The target is a calcineurin-like phosphoesterase domain-containing protein, or possibly one domain of it. Its binding site combines strands, neighbouring loops and a helical surface rich in acidic side chains.

Target sequence: MTTIQIISDLHLEEDDDYEHFIIEPRTKYLALLGDIGNVDTQQDKCLGFLRAQLRKFRIVFFVPGAQEVHGSTWDKVTQILSDFEDDTRQDGSLLGEFVLLDKRAFQIPKTNTFILGCSLFSSLRCTSDDRPMERPSQSLRTKQGNMSDHHRAHVRDLEWLNDTVVSLEEESGHEAAFRMAIFTHWSPSRDERAVDPRFVDESYKCGFSTDLSREECFVNRGVVLWAFGHTHYNCDFLADRGPDAFGAVPPIRLLANQRGYRLEPAVGFDGDKTVDI

Starting 64-residue minibinder: SRGRIRKSRERRGPDPNLFIKYIVLEIDGELYLRVQRYVRNPRTGSLSVRVEKFRITEDEIPHP

Modelled complex:
Amino acid sequence: MTTIQIISDLHLEEDDDYEHFIIEPRTKYLALLGDIGNVDTQQDKCLGFLRAQLRKFRIVFFVPGAQEVHGSTWDKVTQILSDFEDDTRQDGSLLGEFVLLDKRAFQIPKTNTFILGCSLFSSLRCTSDDRPMERPSQSLRTKQGNMSDHHRAHVRDLEWLNDTVVSLEEESGHEAAFRMAIFTHWSPSRDERAVDPRFVDESYKCGFSTDLSREECFVNRGVVLWAFGHTHYNCDFLADRGPDAFGAVPPIRLLANQRGYRLEPAVGFDGDKTVDI
Amino acid sequence: SRGRIRKSRERRGPDPNLFIKYIVLEIDGELYLRVQRYVRNPRTGSLSVRVEKFRITEDEIPHP
């Protein structure tokens, strides 16, 4: 049994709130699933916030989101976070471990529980064809740059997820209590329980979520939880999965616990939210 | 698709915290090399894995 505190979309870049938002530790592992703050343009404050969490948690998992990169590039932000991971490892006697989830799997110590993570992005493909969205501004909640690069990153991240789920199941799936949890920033689901019913614009849905319900990383029985952010619509529910070659497959838990913006908060945010894996 | 494993090899260097598994897979008549890089944090004992997959040809299968 592994318990993880899961939070996303804090948006600390809004009103420069890095020093005032307090996460009370409810367990020893924290997962921050993107849109926490601006890693480049507010680097010292954003990394200061992350360091404060490392003083309170044994492990902090981090998935980059759109806000992390705003006004910068994915390569630069990834380098900043990788350097931070390395720096905190050297100062490890005083701090917890920072784990950047950029196409990376992590085994929880002394367990057969694996955390897989990546940003995921979105396909940008609506229901009718493969063409990218023509105008990024059609989505009220998407912070997209180059749409072709965004789609390519999604394809790369999804392929990585599918490959990694298979690899870990092959390596560890025979061992007792084998379980995988997937953490992403962009949403893997267009289930009505995961999509804000106030938004009927298909362009908006394409920008923040992709229907991955038929993908190996979603249907594999070893995957028990998929937590995400970006939608600003909170949920916690069990989604049914079809049977596999071994019979009935238990449902997967889909979870989003997002703060949102101060003037447009996500309903039901719980800073103390934990999940058992 | 899971694929059929054609070859599997583990490579360990002098650092016991680093090792690599190479797995040659056949999926729908095509060959792939899956590379699994393991890094153990010696301070905490935690283990991370990075998985990459590359399409290859028969003559690109790694040798011992």

Every structure and outcome here is computed; none has been measured. Each mutant is compared with the template, the best design so far, and all substitutions are in the binder.

## N41Q and V49W

What happens when N41Q lengthens an amide on strand 3 and V49W adds a ring on strand 4? The mutant is predicted to be damaging. Q41 trades a hydrogen bond with target E97 for one with R89. W49 keeps its backbone bond to target A105 and reaches S167, L168 and E171, so extra contact need not mean a better design.

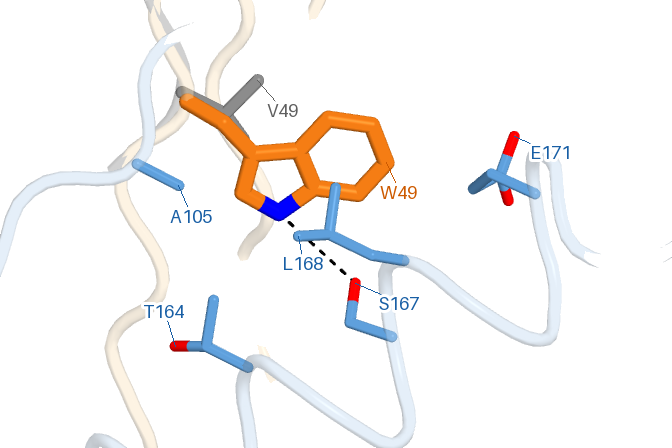
V49W beside target A105, S167, L168 and E171, with the old side chain gray, the new orange and target residues blue. Throughout, dashed lines are the polar contacts of just the one model drawn; the description keeps to bonds found in a majority of the models.

## R2K and S46V

How do R2K, in a loop, and S46V, on strand 4, fare? They are predicted to be severely damaging. Lysine keeps the salt bridge to target E169 but loses E216. Valine packs against more of the target, yet lacks the hydroxyl that bonded to E97.

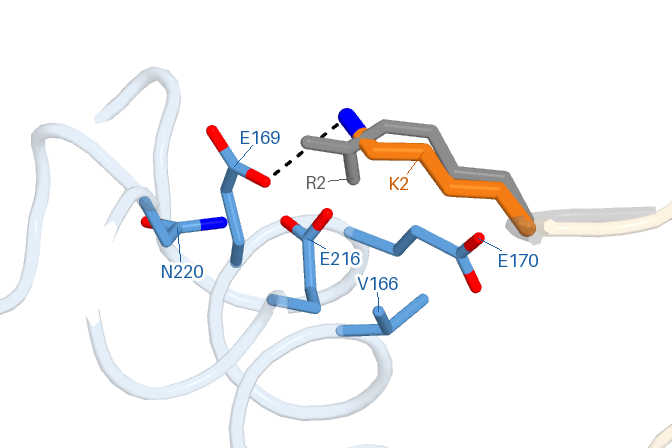
R2K near target V166, E169 and E216.

## R34S and S46I

What about R34S, on strand 3, with S46I? This pair is predicted to be highly damaging. It removes the groups that formed a salt bridge with target E170 and a hydrogen bond with E97. The mutant cannot be placed reliably, so its new contacts are unknown.

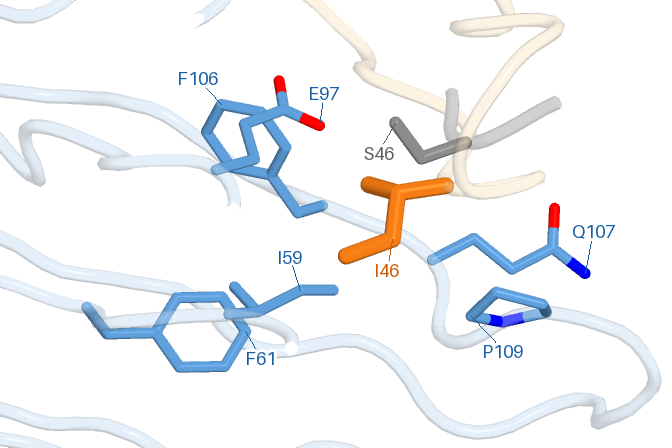
S46I with target E97, F106 and P109.

## R2D and R4V

What follows from replacing two arginines through R2D and R4V? The change is predicted to be damaging. D2 loses the salt bridges to target E169 and E216 and approaches D163, suggesting repulsion. Binder position 4 makes no steady contact either way.

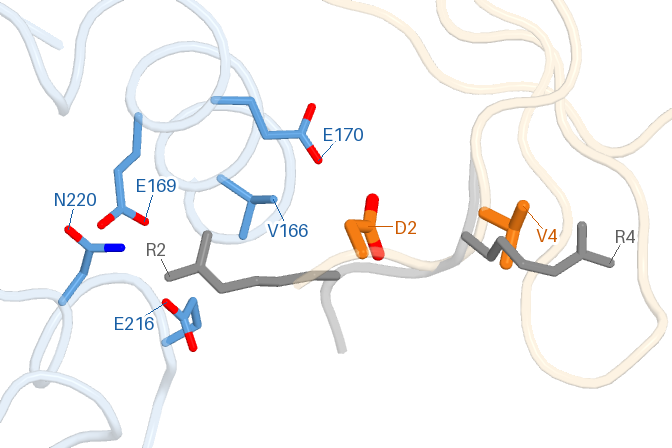
R2D and R4V, with target V166, E169 and E216.

## R2Y and S48W

How does the site receive the aromatic rings of R2Y and S48W? Together they are predicted to be damaging. Y2 rests on target V166 without salt bridges. W48, on strand 4, lies against target E85, R104 and F106 but loses serine's hydrogen bond to R104. Packing seems not to replace these polar links.

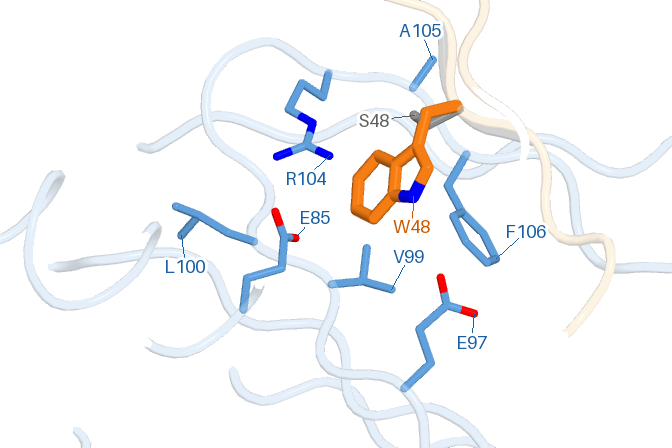
S48W among target E85, R104 and F106.

## S46V and V51M

Suppose strand 4 takes both S46V and V51M: what then? The result is predicted to be very damaging, with no dependable binding pose. In the template, S46 bonds to target E97, while V51 packs against T164 and bonds through its backbone to W160. The missing hydroxyl may matter, but so may methionine's bulk.

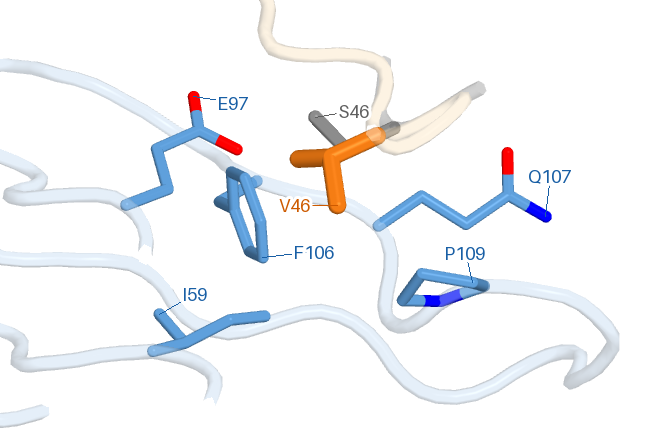
S46V beside target E97, F106 and P109.

## R2N

What does R2N do alone? It is predicted to be damaging. The short, neutral asparagine only grazes target V166 and bridges to neither E169 nor E216. Arginine's reach and charge probably suit this acidic patch.

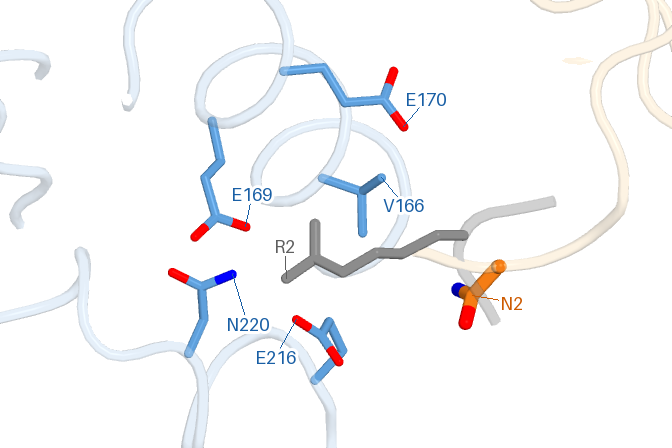
R2N with target V166, E169 and E216.

## R34N and K53D

Where do R34N and K53D leave the design? They are predicted to be severely damaging, and no reliable pose emerges. The original side chains formed salt bridges with target E170 and D163, respectively. Asparagine has no charge to offer, and aspartate could repel its former partner.

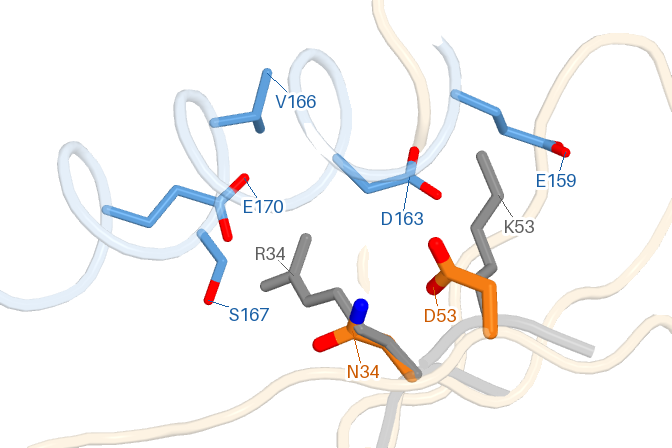
K53D and R34N, laid onto the earlier design's pose, with target D163, S167 and E170.

## Q36N

What comes of trimming one carbon from a strand 3 side chain with Q36N? The substitution is predicted to be advantageous, and this mutant becomes the template. Both amides hydrogen-bond to target S167, so the contacts do not explain the gain.

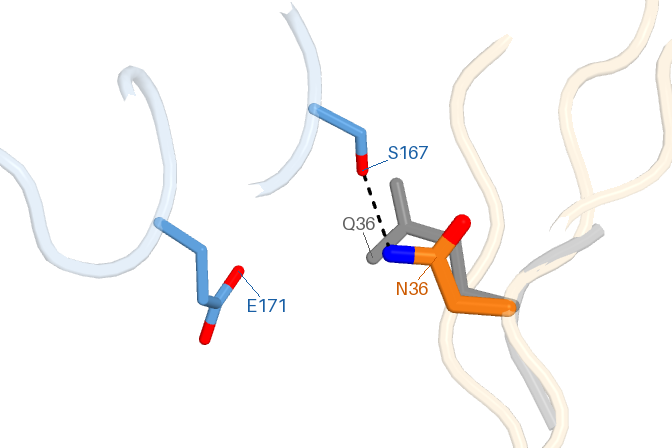
Q36N beside target S167 and E171.

## K21R and V49I

How do the conservative substitutions K21R and V49I compare? They are predicted to be tolerated, making little difference, and are not carried forward. R21, on strand 2, preserves the salt bridge to target E171. I49 keeps the backbone bond to target A105 and also touches F114.

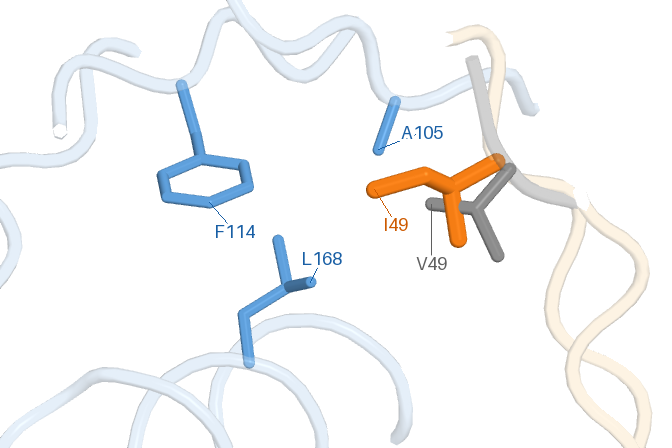
V49I with target A105, F114 and L168.

## R2P and L47M

What would you expect from R2P with L47M? The combination is predicted to be damaging. Proline loses this template's salt bridge to target E216, while M47, on strand 4, retains the backbone bond to Q107. Position 2 is the likelier cause, given the R2N result.

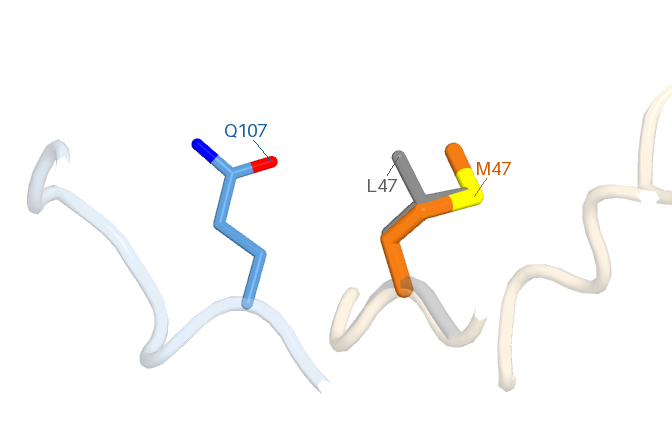
L47M next to target Q107.

## L47P and R50K

And if strand 4 receives L47P and R50K? That mutant is predicted to be damaging. K50 still lies against target R104 but drops arginine's hydrogen bonds to the D102 and K103 backbone. P47 keeps a backbone bond to target Q107, though proline may strain the strand. Neither effect is isolated.

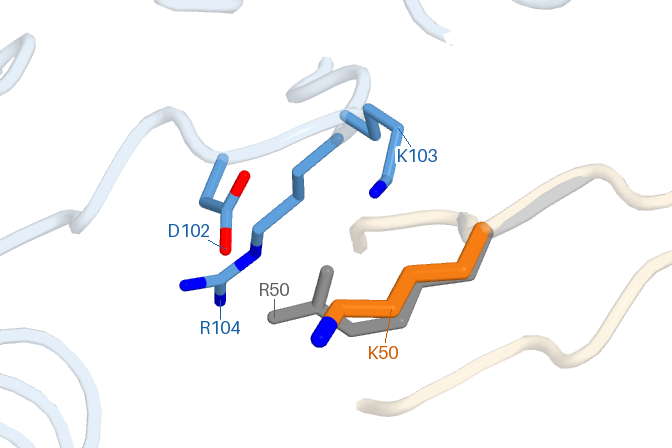
R50K beside target D102, K103 and R104.

## N36Y and S48V

What is the effect of N36Y with S48V? It is predicted to be strongly damaging. Y36 still bonds to target S167, at its backbone. V48 keeps its packing but cannot make serine's hydrogen bond to target R104, a plausible cost. Binder R50 also loses its bonds to the target backbone.

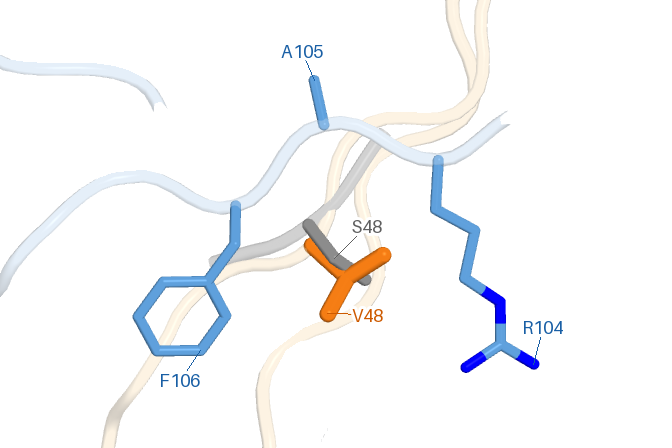
S48V with target R104, A105 and F106.

## R34K and S46T

R34K keeps a charge and S46T a hydroxyl: how do they fare? The pair is predicted to be severely damaging. K34 merely brushes target E170, without a salt bridge. T46 still bonds to target E97, but binder S48 and R50 lose contacts, so its extra methyl may shift the strand.

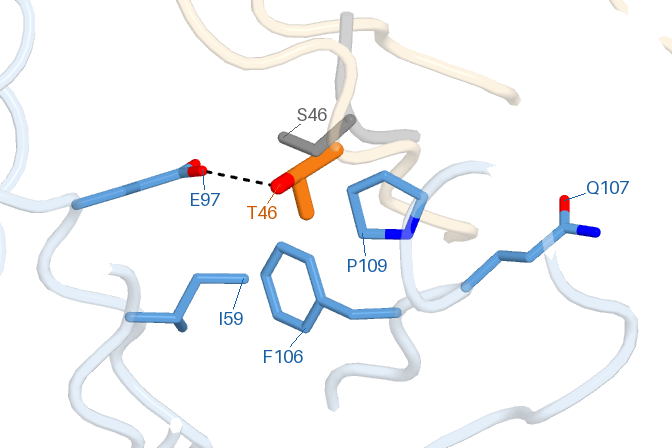
S46T among target E97, F106 and P109.

## E10I and R50F

What if E10I and R50F exchange charges for hydrophobic groups? The exchange is predicted to be advantageous, and both join Q36N in the template. F50 gives up the bonds to target D102 and K103 but packs against R104 without a like charge, perhaps relieving repulsion. Binder position 10, on strand 1, has no steady contact before or after, yet may contribute.

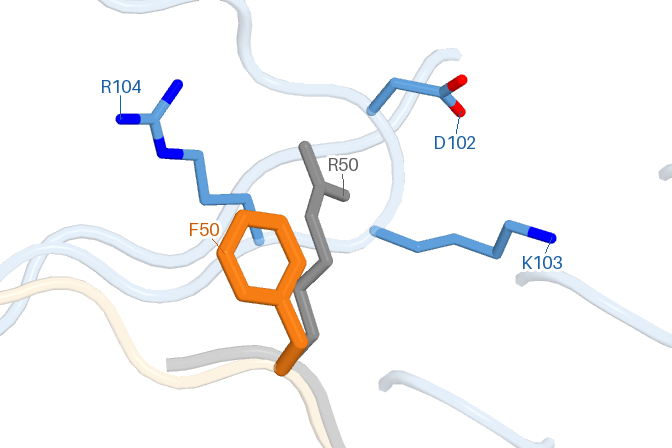
R50F beside target D102, K103 and R104.

## R43N and S48M

How does this template respond to R43N, in a loop, and S48M? They are predicted to be highly damaging. R43 bonded to the backbone of target T88, S93 and L95, whereas N43 makes no lasting contact. M48 adds packing against target F106 but loses the hydrogen bond to R104.

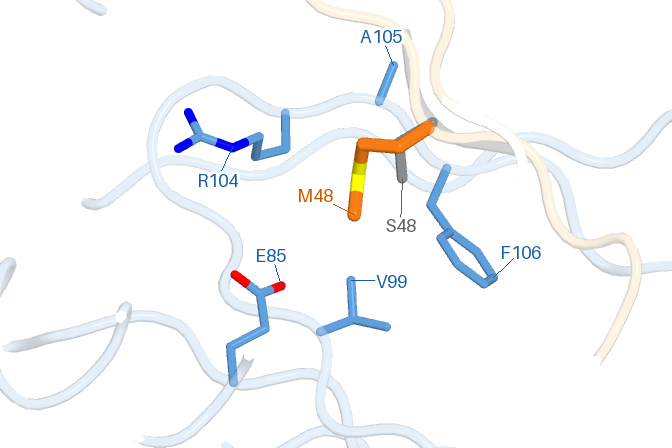
S48M with target R104, A105 and F106.

## R9F and I23T

What about R9F on strand 1 and I23T on strand 2? This mutant is predicted to be advantageous and becomes the template. Neither position steadily touches the target, before or after. Binder K21 gains packing against target E171, while binder R2, Y38 and V51 lose contacts, leaving the improvement unexplained.

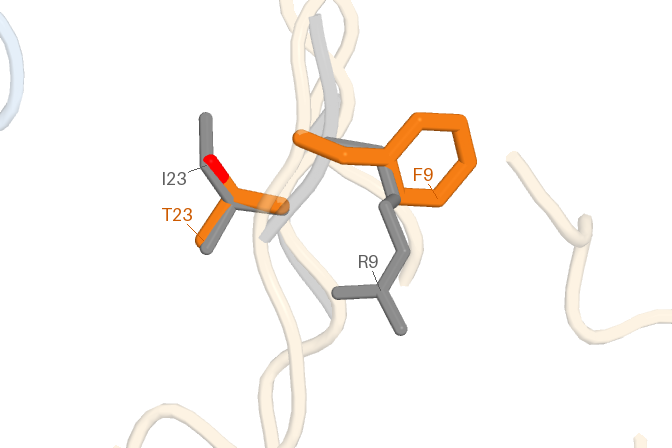
R9F and I23T, with no target residue near enough to draw.

## The resulting design

The best design carries R9F, E10I, I23T, Q36N and R50F, and is predicted to be far better than the start, with a confidently modelled interface.

Final sequence: SRGRIRKSFIRRGPDPNLFIKYTVLEIDGELYLRVNRYVRNPRTGSLSVFVEKFRITEDEIPHP

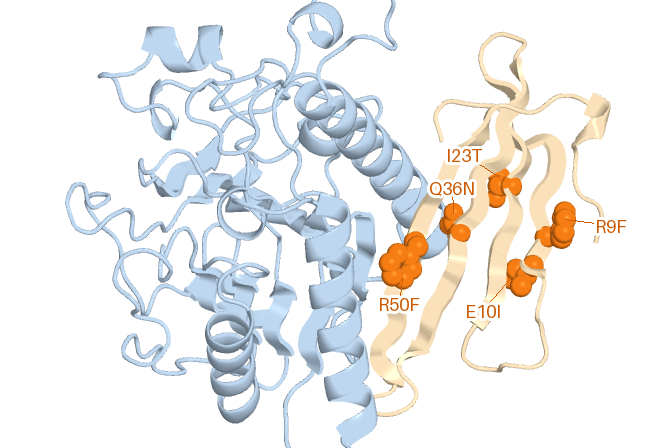
The whole final complex, with the target pale blue, the binder pale orange and side chains differing from the start as orange spheres.

What, then, does this target want? The predictions favor a binder strand whose positions 47 and 49 pair with the backbone of target Q107 and A105. Along it, they favor serines at 46 and 48, bonding to target E97 and R104, and possibly an uncharged ring at 50. Binder N41 and T44 also bond to target E97, while binder R43 holds the adjacent loop backbone.

On the helical side, the models favor positive binder residues K21, R34 and K53 opposite target E171, E170 and D163. Binder N36 supplies a short amide for target S167, and V51 a compact hydrophobic contact with target T164. Arginine is also preferred at binder position 2, although it makes no steady contact in the final model.

The predictions argue against removing these positive charges, enlarging either serine or putting proline in the pairing strand, though most of that evidence comes from paired substitutions.